The target is a PaaI family thioesterase from Actinomycetes.

Target sequence: MTNEPAHAFPLADFLEMVTGVTGPGVAMARLNAGPKHLNPHGTVHGAVLFAMADTAMGAATMNVLESKQLCASIDVQLRFCKPAFGGELVATTTVVQQGKRVIQLQGDIRDSGGSLIALASGSFAVIDRTREG

Starting minibinder sequence: DDDDEDDALEELLQRVKGLAFAIAENFVDPGEEAEASFDLLRGESGYQAIVRVRREPLDRPNTFELTATITVRNLRTGRSMTETPSTIVTREQ

The predicted pose of the binder on its target:
Amino acid sequence: MTNEPAHAFPLADFLEMVTGVTGPGVAMARLNAGPKHLNPHGTVHGAVLFAMADTAMGAATMNVLESKQLCASIDVQLRFCKPAFGGELVATTTVVQQGKRVIQLQGDIRDSGGSLIALASGSFAVIDRTREG
Amino acid sequence: DDDDEDDALEELLQRVKGLAFAIAENFVDPGEEAEASFDLLRGESGYQAIVRVRREPLDRPNTFELTATITVRNLRTGRSMTETPSTIVTREQ
């Protein structure tokens, strides 16, 4: 069975980010941060952390939807807790409430030592494809 | 050419390996296994990774062998690469 890629896109390739579902309504996104991931001050760019959280939330959301459904982000918010300077980063996101039209998620991003780099929250819209041909 | 495609497969496989071990360590119960499928993109080419992970307790406390079988496949050409890496981890409290 071939699924449409929900989290395979050119930005993920550029970031060298891999995302996958790890349990019911739970997904992870992981990358190894190097020079191309840094802002001018030498810390991991907030946009990189956002991409990790957004992508993992999308994956977790698709995991709880039916095969004919799609999702789109409504919002994703990060609270940055500690700067990261490189190395392994893992975002873990979880569906915490599943409505008919909106999915609510929480997550965090941690470094290899387990330090909390950012907190994440978000909501995703459910889109039915029942009118498709 | 074939050498560039093998480099791409290996690079993607190494990216997946990190996630596979994270899954095995954090989301697979001791003595159990799991399977997952990931879609990947590199350049303009699409790939699929199929990962089977296992977490086996060892005779030492909080010590596990993590094993993964990882296959990455180019969806257009069917060319693939498979590795079966393993590692031993100890969880400290």

The site combined a largely nonpolar strand surface, including target Val18, Thr19, Gly20, Thr22 and Met28, with an acidic edge at Asp13 and Glu16 and the segment from Pro5 to Pro10. The 93-residue binder covered it with its first helix, its first strand and adjoining loops. All structures and binding effects described here were computed, and none was tested experimentally.

## Variant 1: Gly46 to Arg

Mutating binder Gly46 to Arg left predicted binding essentially unchanged. In the second strand, glycine had made no consistent contact, and arginine only grazed target Ala8. The starting design remained the running best.

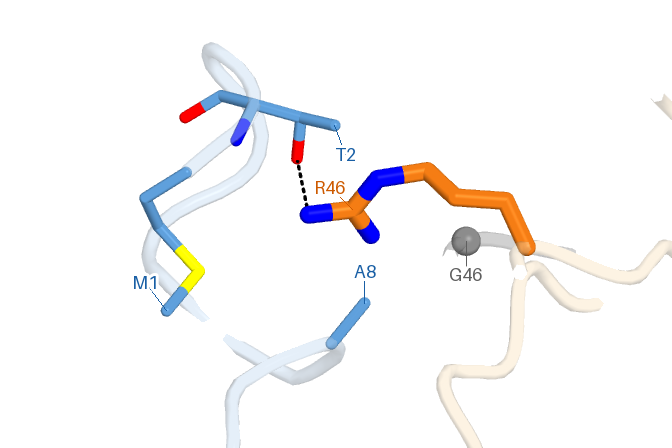
Gly46 to Arg near target Met1, Thr2 and Ala8, with the old side chain gray, the new one orange and target residues blue. In every panel, a dashed line is a polar contact in that particular model; the text goes by what most predictions agree on, which may be fewer bonds.

## Variant 2: Val16 to Tyr, Phe27 to Val, Asp39 to Met

Changing Val16 to Tyr, Phe27 to Val and Asp39 to Met gave a predicted loss. Helix residue Val16 had brushed target Val18, loop residue Phe27 had rested on target Thr22, Val26 and Met28, and strand residue Asp39 had met target Pro5. The variant could not be placed reliably, leaving the cause unresolved, and it was dropped.

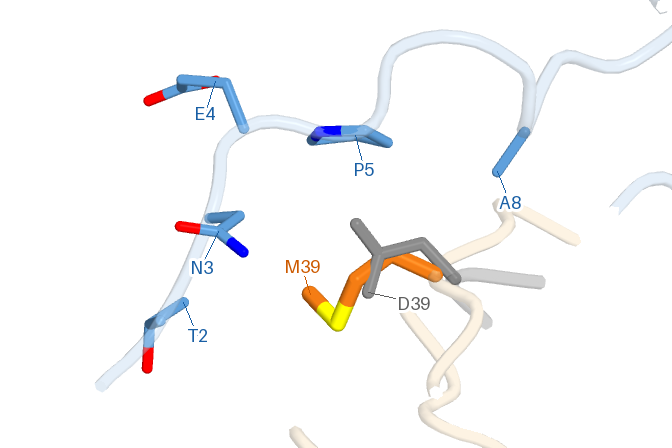
Asp39 to Met, overlaid on the earlier pose, near target Glu4, Pro5 and Ala8.

## Variant 3: Leu19 to Phe, Ile23 to Lys, Leu40 to Tyr

With Leu19 to Phe, Ile23 to Lys and Leu40 to Tyr, predicted affinity decreased. In the helix, Leu19 had covered target Val18, Thr19, Met28 and Arg30, while Ile23 lay against target Thr22. Strand residue Leu40 had also contacted target Val18. A charge or hydroxyl may have suited this surface poorly, but no dependable pose emerged to test that idea. None was kept.

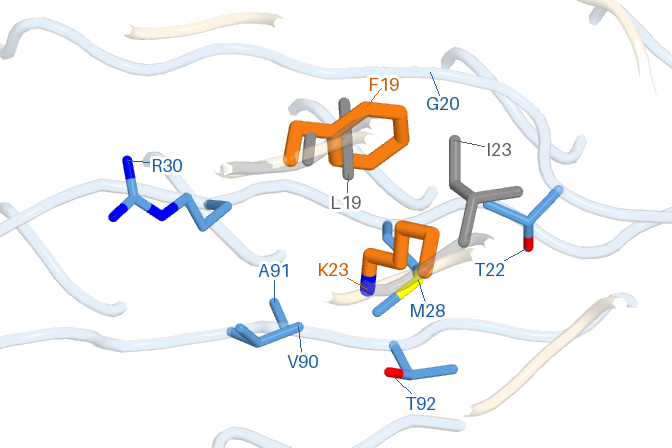
Leu19 to Phe and Ile23 to Lys, overlaid on the earlier pose, near target Thr22, Met28 and Arg30.

## Variant 4: Arg15 to Glu, Asp39 to Glu

Arg15 to Glu with Asp39 to Glu made a poorer predicted binder. Helix residue Arg15 had formed a salt bridge with target Asp13 and leaned on target Glu16 and Val18. Reversing its charge plausibly turned attraction into repulsion, although the pose was uncertain and the longer acid at position 39 may have contributed. Both were discarded.

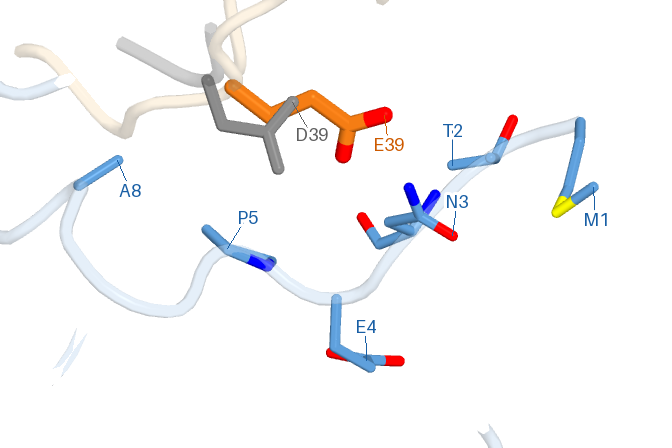
Asp39 to Glu, overlaid on the earlier pose, near target Glu4, Pro5 and Ala8.

## Variant 5: Arg42 to Lys

Predicted affinity held about level when Arg42 was mutated to Lys. Arginine, in the first strand, had lain against target Asp13. Lysine touched it only lightly but preserved the positive charge, which may explain the tolerance. The running best retained Arg42.

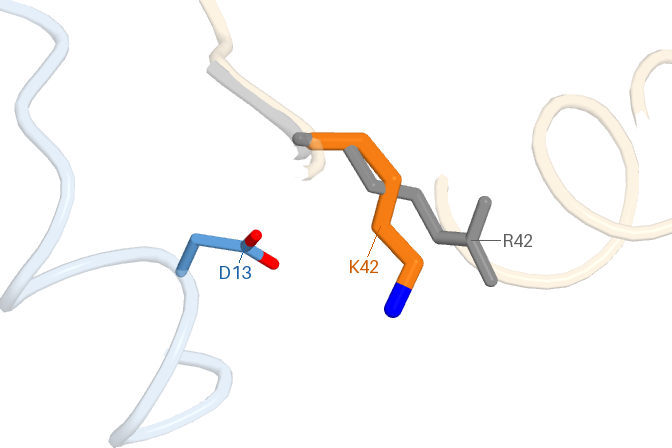
Arg42 to Lys beside target Asp13.

## Variant 6: Phe38 to Lys

Phe38 to Lys reduced predicted binding and was not adopted. The ring had extended from the first strand over target Thr19 and Gly20. No reliable pose was found with lysine, whose charge would probably be costly to bury there.

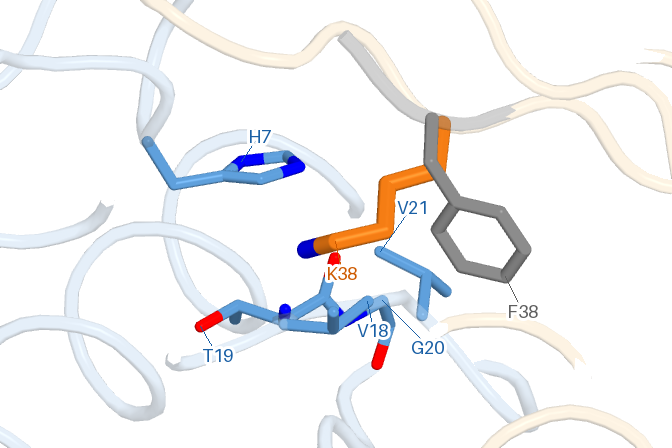
Phe38 to Lys, overlaid on the earlier pose, near target Val18, Thr19 and Gly20.

## Variant 7: Phe38 to Gln

The Phe38 to Gln variant was also expected to be a weaker binder, so Phe38 stayed. Placement was again uncertain. Since a neutral amide was disfavored too, the surface at target Thr19 and Gly20 seemed to prefer a nonpolar partner.

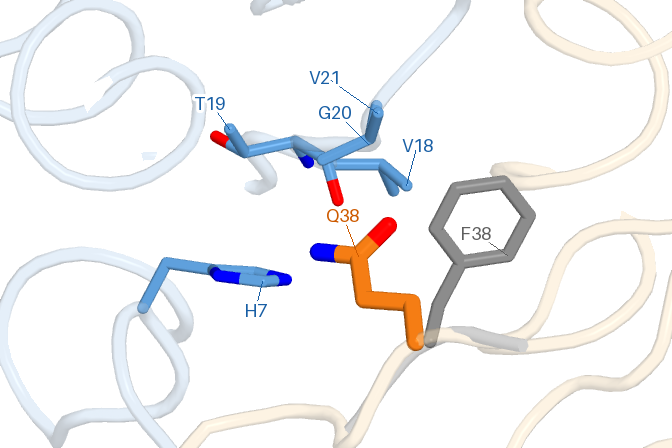
Phe38 to Gln, overlaid on the earlier pose, near target Val18, Thr19 and Gly20.

## Variant 8: Arg42 to Asp

Mutating Arg42 to Asp brought a predicted loss and was rejected. The model gave no trustworthy pose, but a carboxylate here would probably repel target Asp13. That inference fitted the earlier tolerance of lysine.

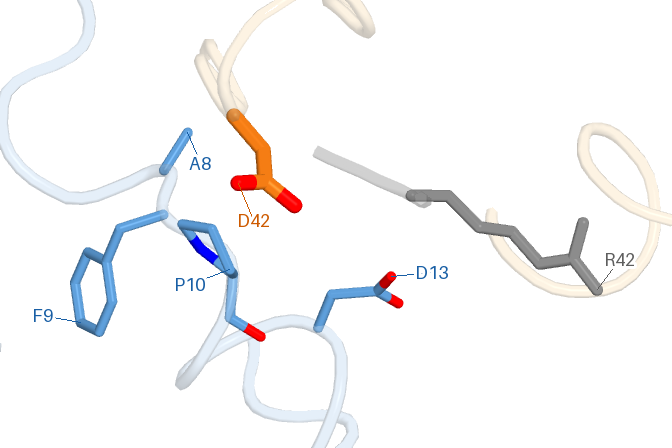
Arg42 to Asp, overlaid on the earlier pose, near target Pro10 and Asp13.

## Variant 9: Leu19 to Phe, Ile23 to Val

Leu19 to Phe with Ile23 to Val produced a large predicted gain and became the running best. Phe19 still covered target Val18, Thr19 and Met28, but reached Gly20 in place of Arg30. The shorter Val23 only skimmed target Thr22 and Met28. Binder Ala22 settled against target Met28, while Arg15 left target Val18 and Phe38 lost its packing on target Thr19 and Gly20.

Glycine's lack of a side chain leaves backbone open to a flat ring, and the smaller valine may have made room, though neither mutation was tested alone. Phe19 had also appeared in variant 3, so that loss probably depended on its companions.

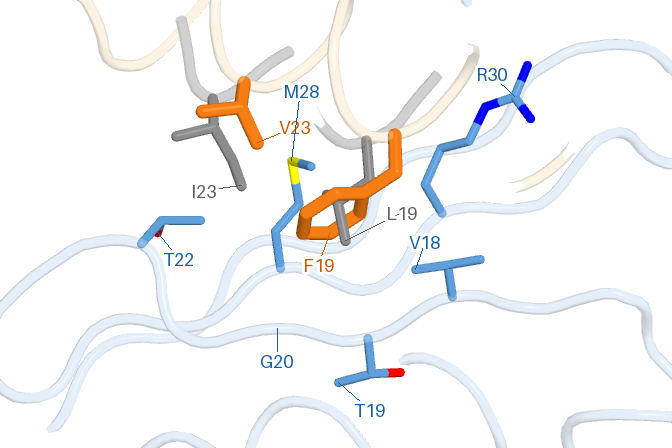
Leu19 to Phe and Ile23 to Val near target Val18, Gly20, Thr22 and Met28.

## Variant 10: Ala36 to Val

Predicted affinity increased with Ala36 to Val, which was carried forward. Alanine had made no lasting contact from the first strand, whereas valine just reached target Val21, and binder Phe38 returned to target Gly20. Branched valine favors strand geometry and may have steadied this segment.

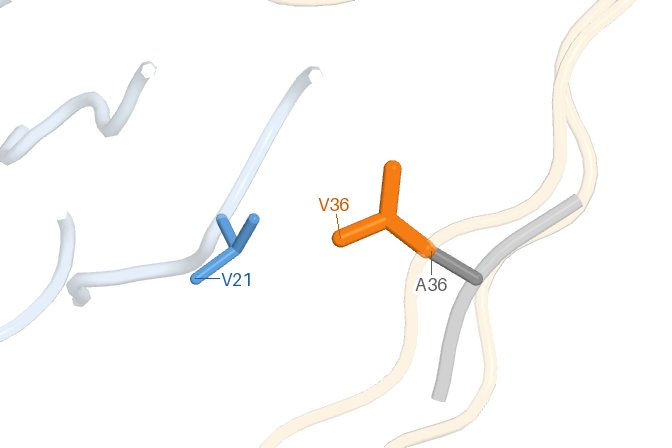
Ala36 to Val beside target Val21.

## Variant 11: Phe38 to Val

Phe38 to Val gave a better predicted binder and the new running best. The ring had by then sat on target Val18 and Gly20, while valine met Val18 and Thr19. Binder Arg15 regained target Val18, although Gly43 lost its backbone hydrogen bond to target Asp13. Together with the lysine and glutamine results, this suggested that position 38 needed nonpolar character more than bulk.

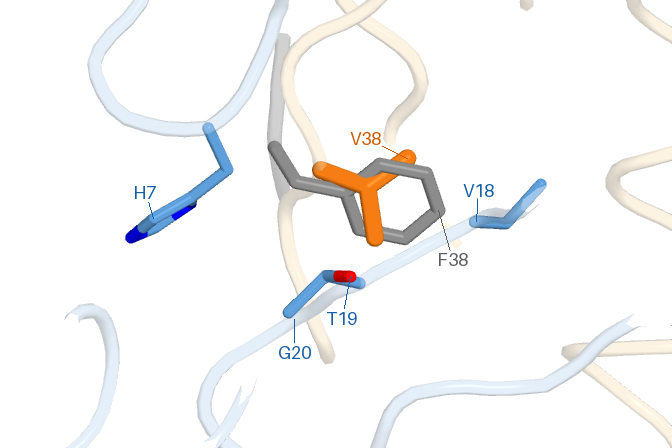
Phe38 to Val near target Val18, Thr19 and Gly20.

## Variant 12: Arg15 to His, Leu40 to Met, Arg42 to Lys

Combining Arg15 to His, Leu40 to Met and Arg42 to Lys sharply reduced predicted binding, and all were dropped. Shorter, mostly neutral histidine was unlikely to sustain the salt bridge to target Asp13, and flexible methionine might have fitted target Val18 less well than leucine. Lys42 had been tolerated earlier, making the other mutations likelier causes, but no credible pose was available.

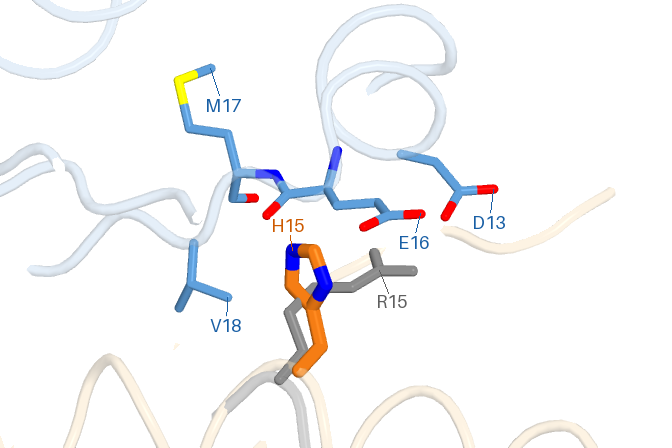
Arg15 to His, overlaid on the earlier pose, near target Asp13, Glu16 and Val18.

## Variant 13: Asp39 to Glu, Leu40 to Asp

A large predicted loss followed Asp39 to Glu with Leu40 to Asp. Asp39 had grazed target Pro5, Ala6 and Ala8, and Leu40 had rested on target Val18. Neither replacement kept a steady contact, and neighboring binder Leu41 came away from target Ala8, Phe9 and Pro10. An acid facing nonpolar Val18 may have dislodged this end of the strand. The pair was discarded.

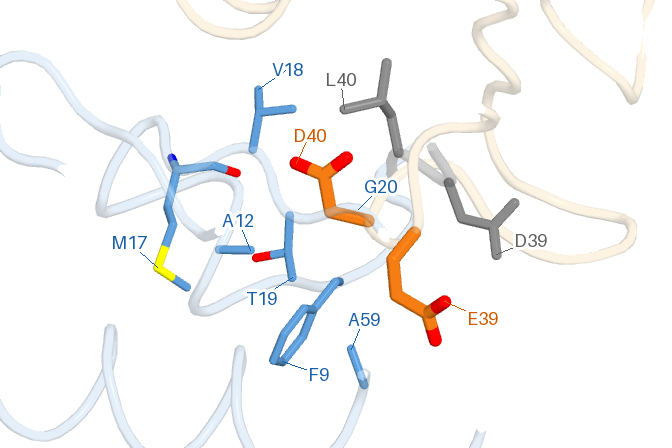
Asp39 to Glu and Leu40 to Asp near target Phe9, Val18 and Thr19.

## Variant 14: Asp39 to Asn

Asp39 to Asn made no clear difference to predicted affinity, so Asp39 remained. The amide sat more closely against target Pro5 and Ala6 and hydrogen-bonded to the Ala6 backbone. Such a bond to a possibly mobile loop may add little over bonding to water.

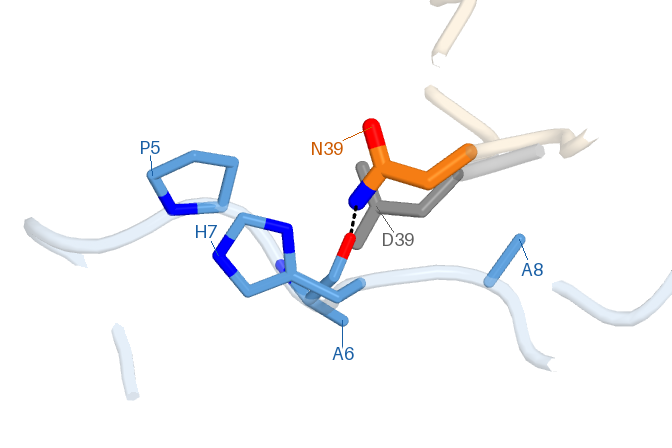
Asp39 to Asn near target Pro5, Ala6 and Ala8.

## Variant 15: Phe19 to Tyr, Phe27 to Trp, Leu41 to Gly

With Phe19 to Tyr, Phe27 to Trp and Leu41 to Gly, the design was expected to be a much weaker binder. The mutations added a hydroxyl at the center of the interface, enlarged the ring over target Thr22, Val26, Met28 and Thr92, and removed the side chain covering target Ala8, Phe9 and Pro10. The variant could not be positioned confidently, and any of these might have mattered. None was retained.

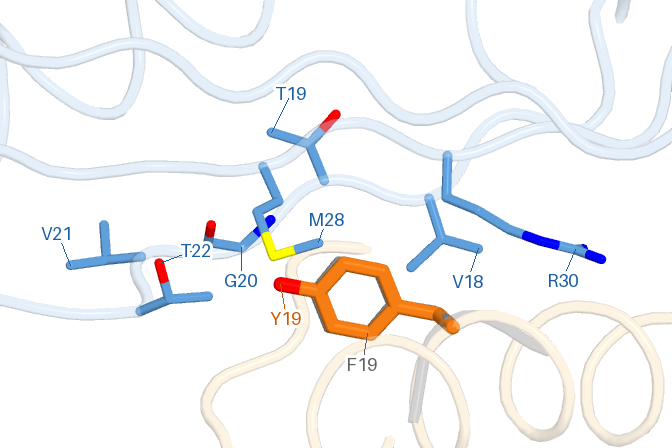
Phe19 to Tyr near target Val18, Gly20, Met28 and Arg30.

## Variant 16: Val38 to Tyr, Asp39 to Thr, Gly43 to Lys

Predicted affinity fell steeply with Val38 to Tyr, Asp39 to Thr and Gly43 to Lys, leaving the running best in place. Tyr38 exchanged target Val18 and Thr19 for Gly20, and Thr39 only brushed target Asn3, His7 and Ala8. Loop residue Lys43 made a backbone hydrogen bond to target Asp13, but binder Arg15 lost target Val18 and Val23 lost target Met28. The bulky tyrosine may have displaced the helix.

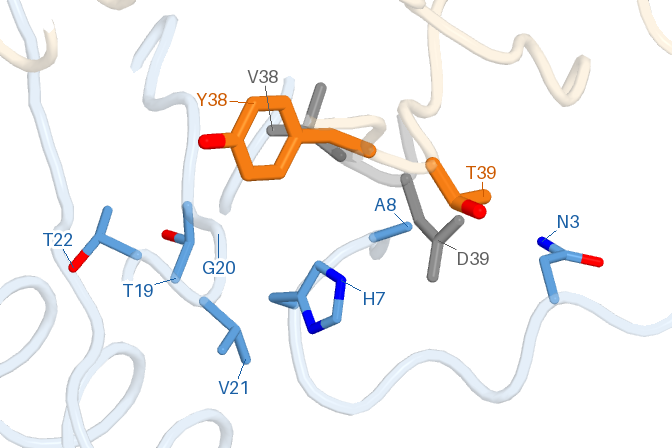
Val38 to Tyr and Asp39 to Thr near target His7, Ala8, Thr19 and Gly20.

## Variant 17: Leu9 to Ile

Leu9 to Ile left predicted binding about the same and was not kept. Neither side chain steadily contacted the target from this helix position. Elsewhere, binder Gly43 recovered its hydrogen bond to target Asp13 while Arg15 slipped off target Val18.

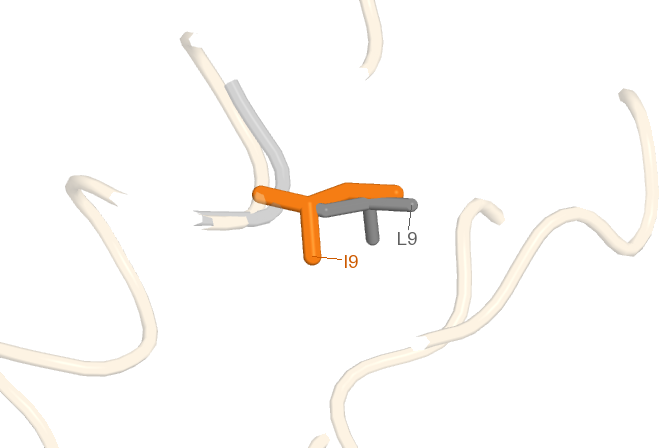
Leu9 to Ile, with no target residue close enough to draw.

## Variant 18: Gly18 to Ala, Val36 to Ala

Gly18 to Ala with Val36 to Ala made a far poorer predicted binder, and both were rejected. Helix residue Ala18 pressed on target Arg30, which glycine had only grazed along with Glu88. Val36 had come to rest on target Gly20, whereas alanine merely skimmed Val21 and Thr22. Binder Ala22 lost target Met28, though Val23 gained target Thr22 and Ser37 formed a backbone hydrogen bond with target Val21. Undoing the favorable Val36 probably contributed, and the new methyl at position 18 may have crowded the helix.

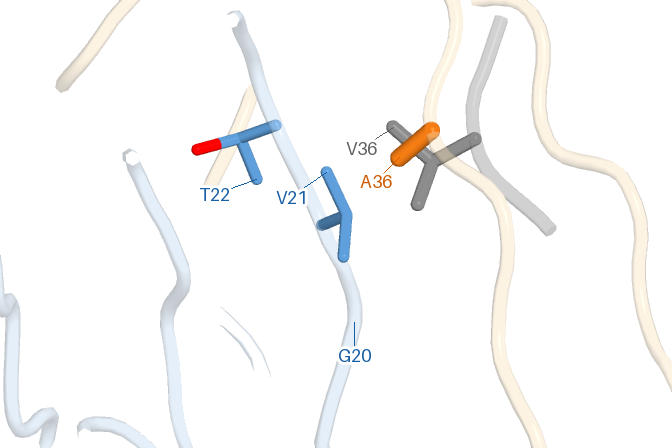
Val36 to Ala near target Gly20, Val21 and Thr22.

## Variant 19: Phe27 to Ala, Ala34 to Leu, Gly46 to Arg

Phe27 to Ala, Ala34 to Leu and Gly46 to Arg together improved predicted binding and were carried forward. Ala27 kept target Thr22 but gave up Val26, Met28 and Thr92. Leu34 reached target Thr22 from the first strand, where alanine had made no steady contact. Binder Val23 also closed on Thr22, while Ala22 left target Met28. Arg46 only brushed target Pro5 and had been neutral alone, so repacking around Thr22 was the likelier explanation.

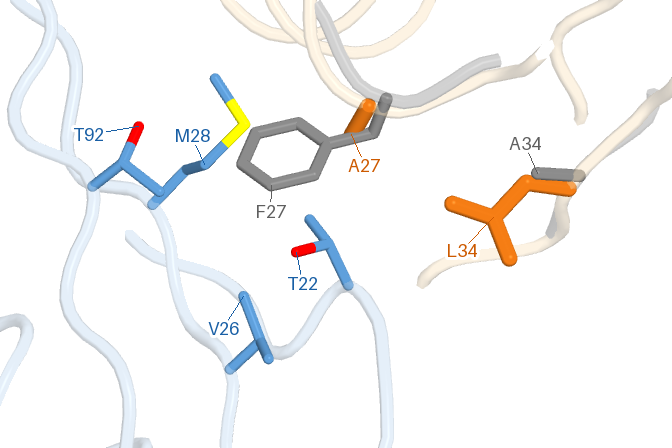
Phe27 to Ala and Ala34 to Leu near target Thr22, Val26, Met28 and Thr92.

## What the predictions favor

Variant 19 was the best design overall, with a confidently modeled interface and a large predicted gain over the start.

Final sequence: DDDDEDDALEELLQRVKGFAFAVAENAVDPGEELEVSVDLLRGESRYQAIVRVRREPLDRPNTFELTATITVRNLRTGRSMTETPSTIVTREQ

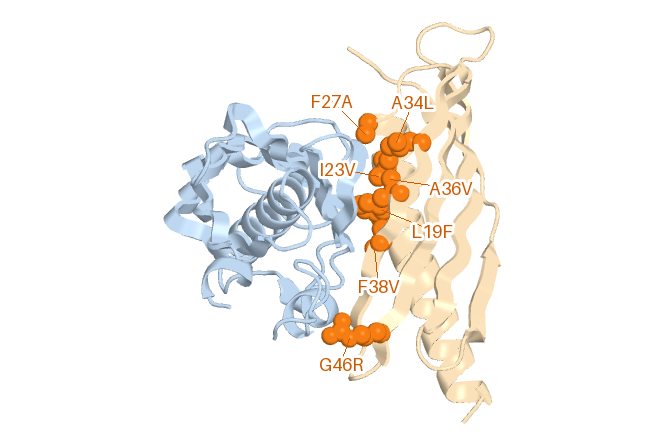
The final complex, with the target pale blue, the binder pale orange and side chains that differ from the start as orange spheres.

The predictions favored a closely fitted nonpolar core. Binder Phe19 spanned target Val18, Thr19, Gly20 and Met28, with compact valines at positions 36 and 38 and Leu40 alongside. Val23, Ala27 and Leu34 surrounded target Thr22, and Leu41 covered target Ala8, Phe9 and Pro10. Several of these were judged only in combination. At the acidic edge, positive side chains were preferred, with binder Arg15 and Arg42 both forming salt bridges to target Asp13 in the final model.

The predictions argued against polar or charged residues at position 38 and an acid at position 42. From combined mutations, they also cautioned against acids at positions 15 and 40 and against removing the Leu41 side chain. Added hydrogen bonds did not by themselves signal a predicted gain, and this target appeared to reward nonpolar side chains of the right size.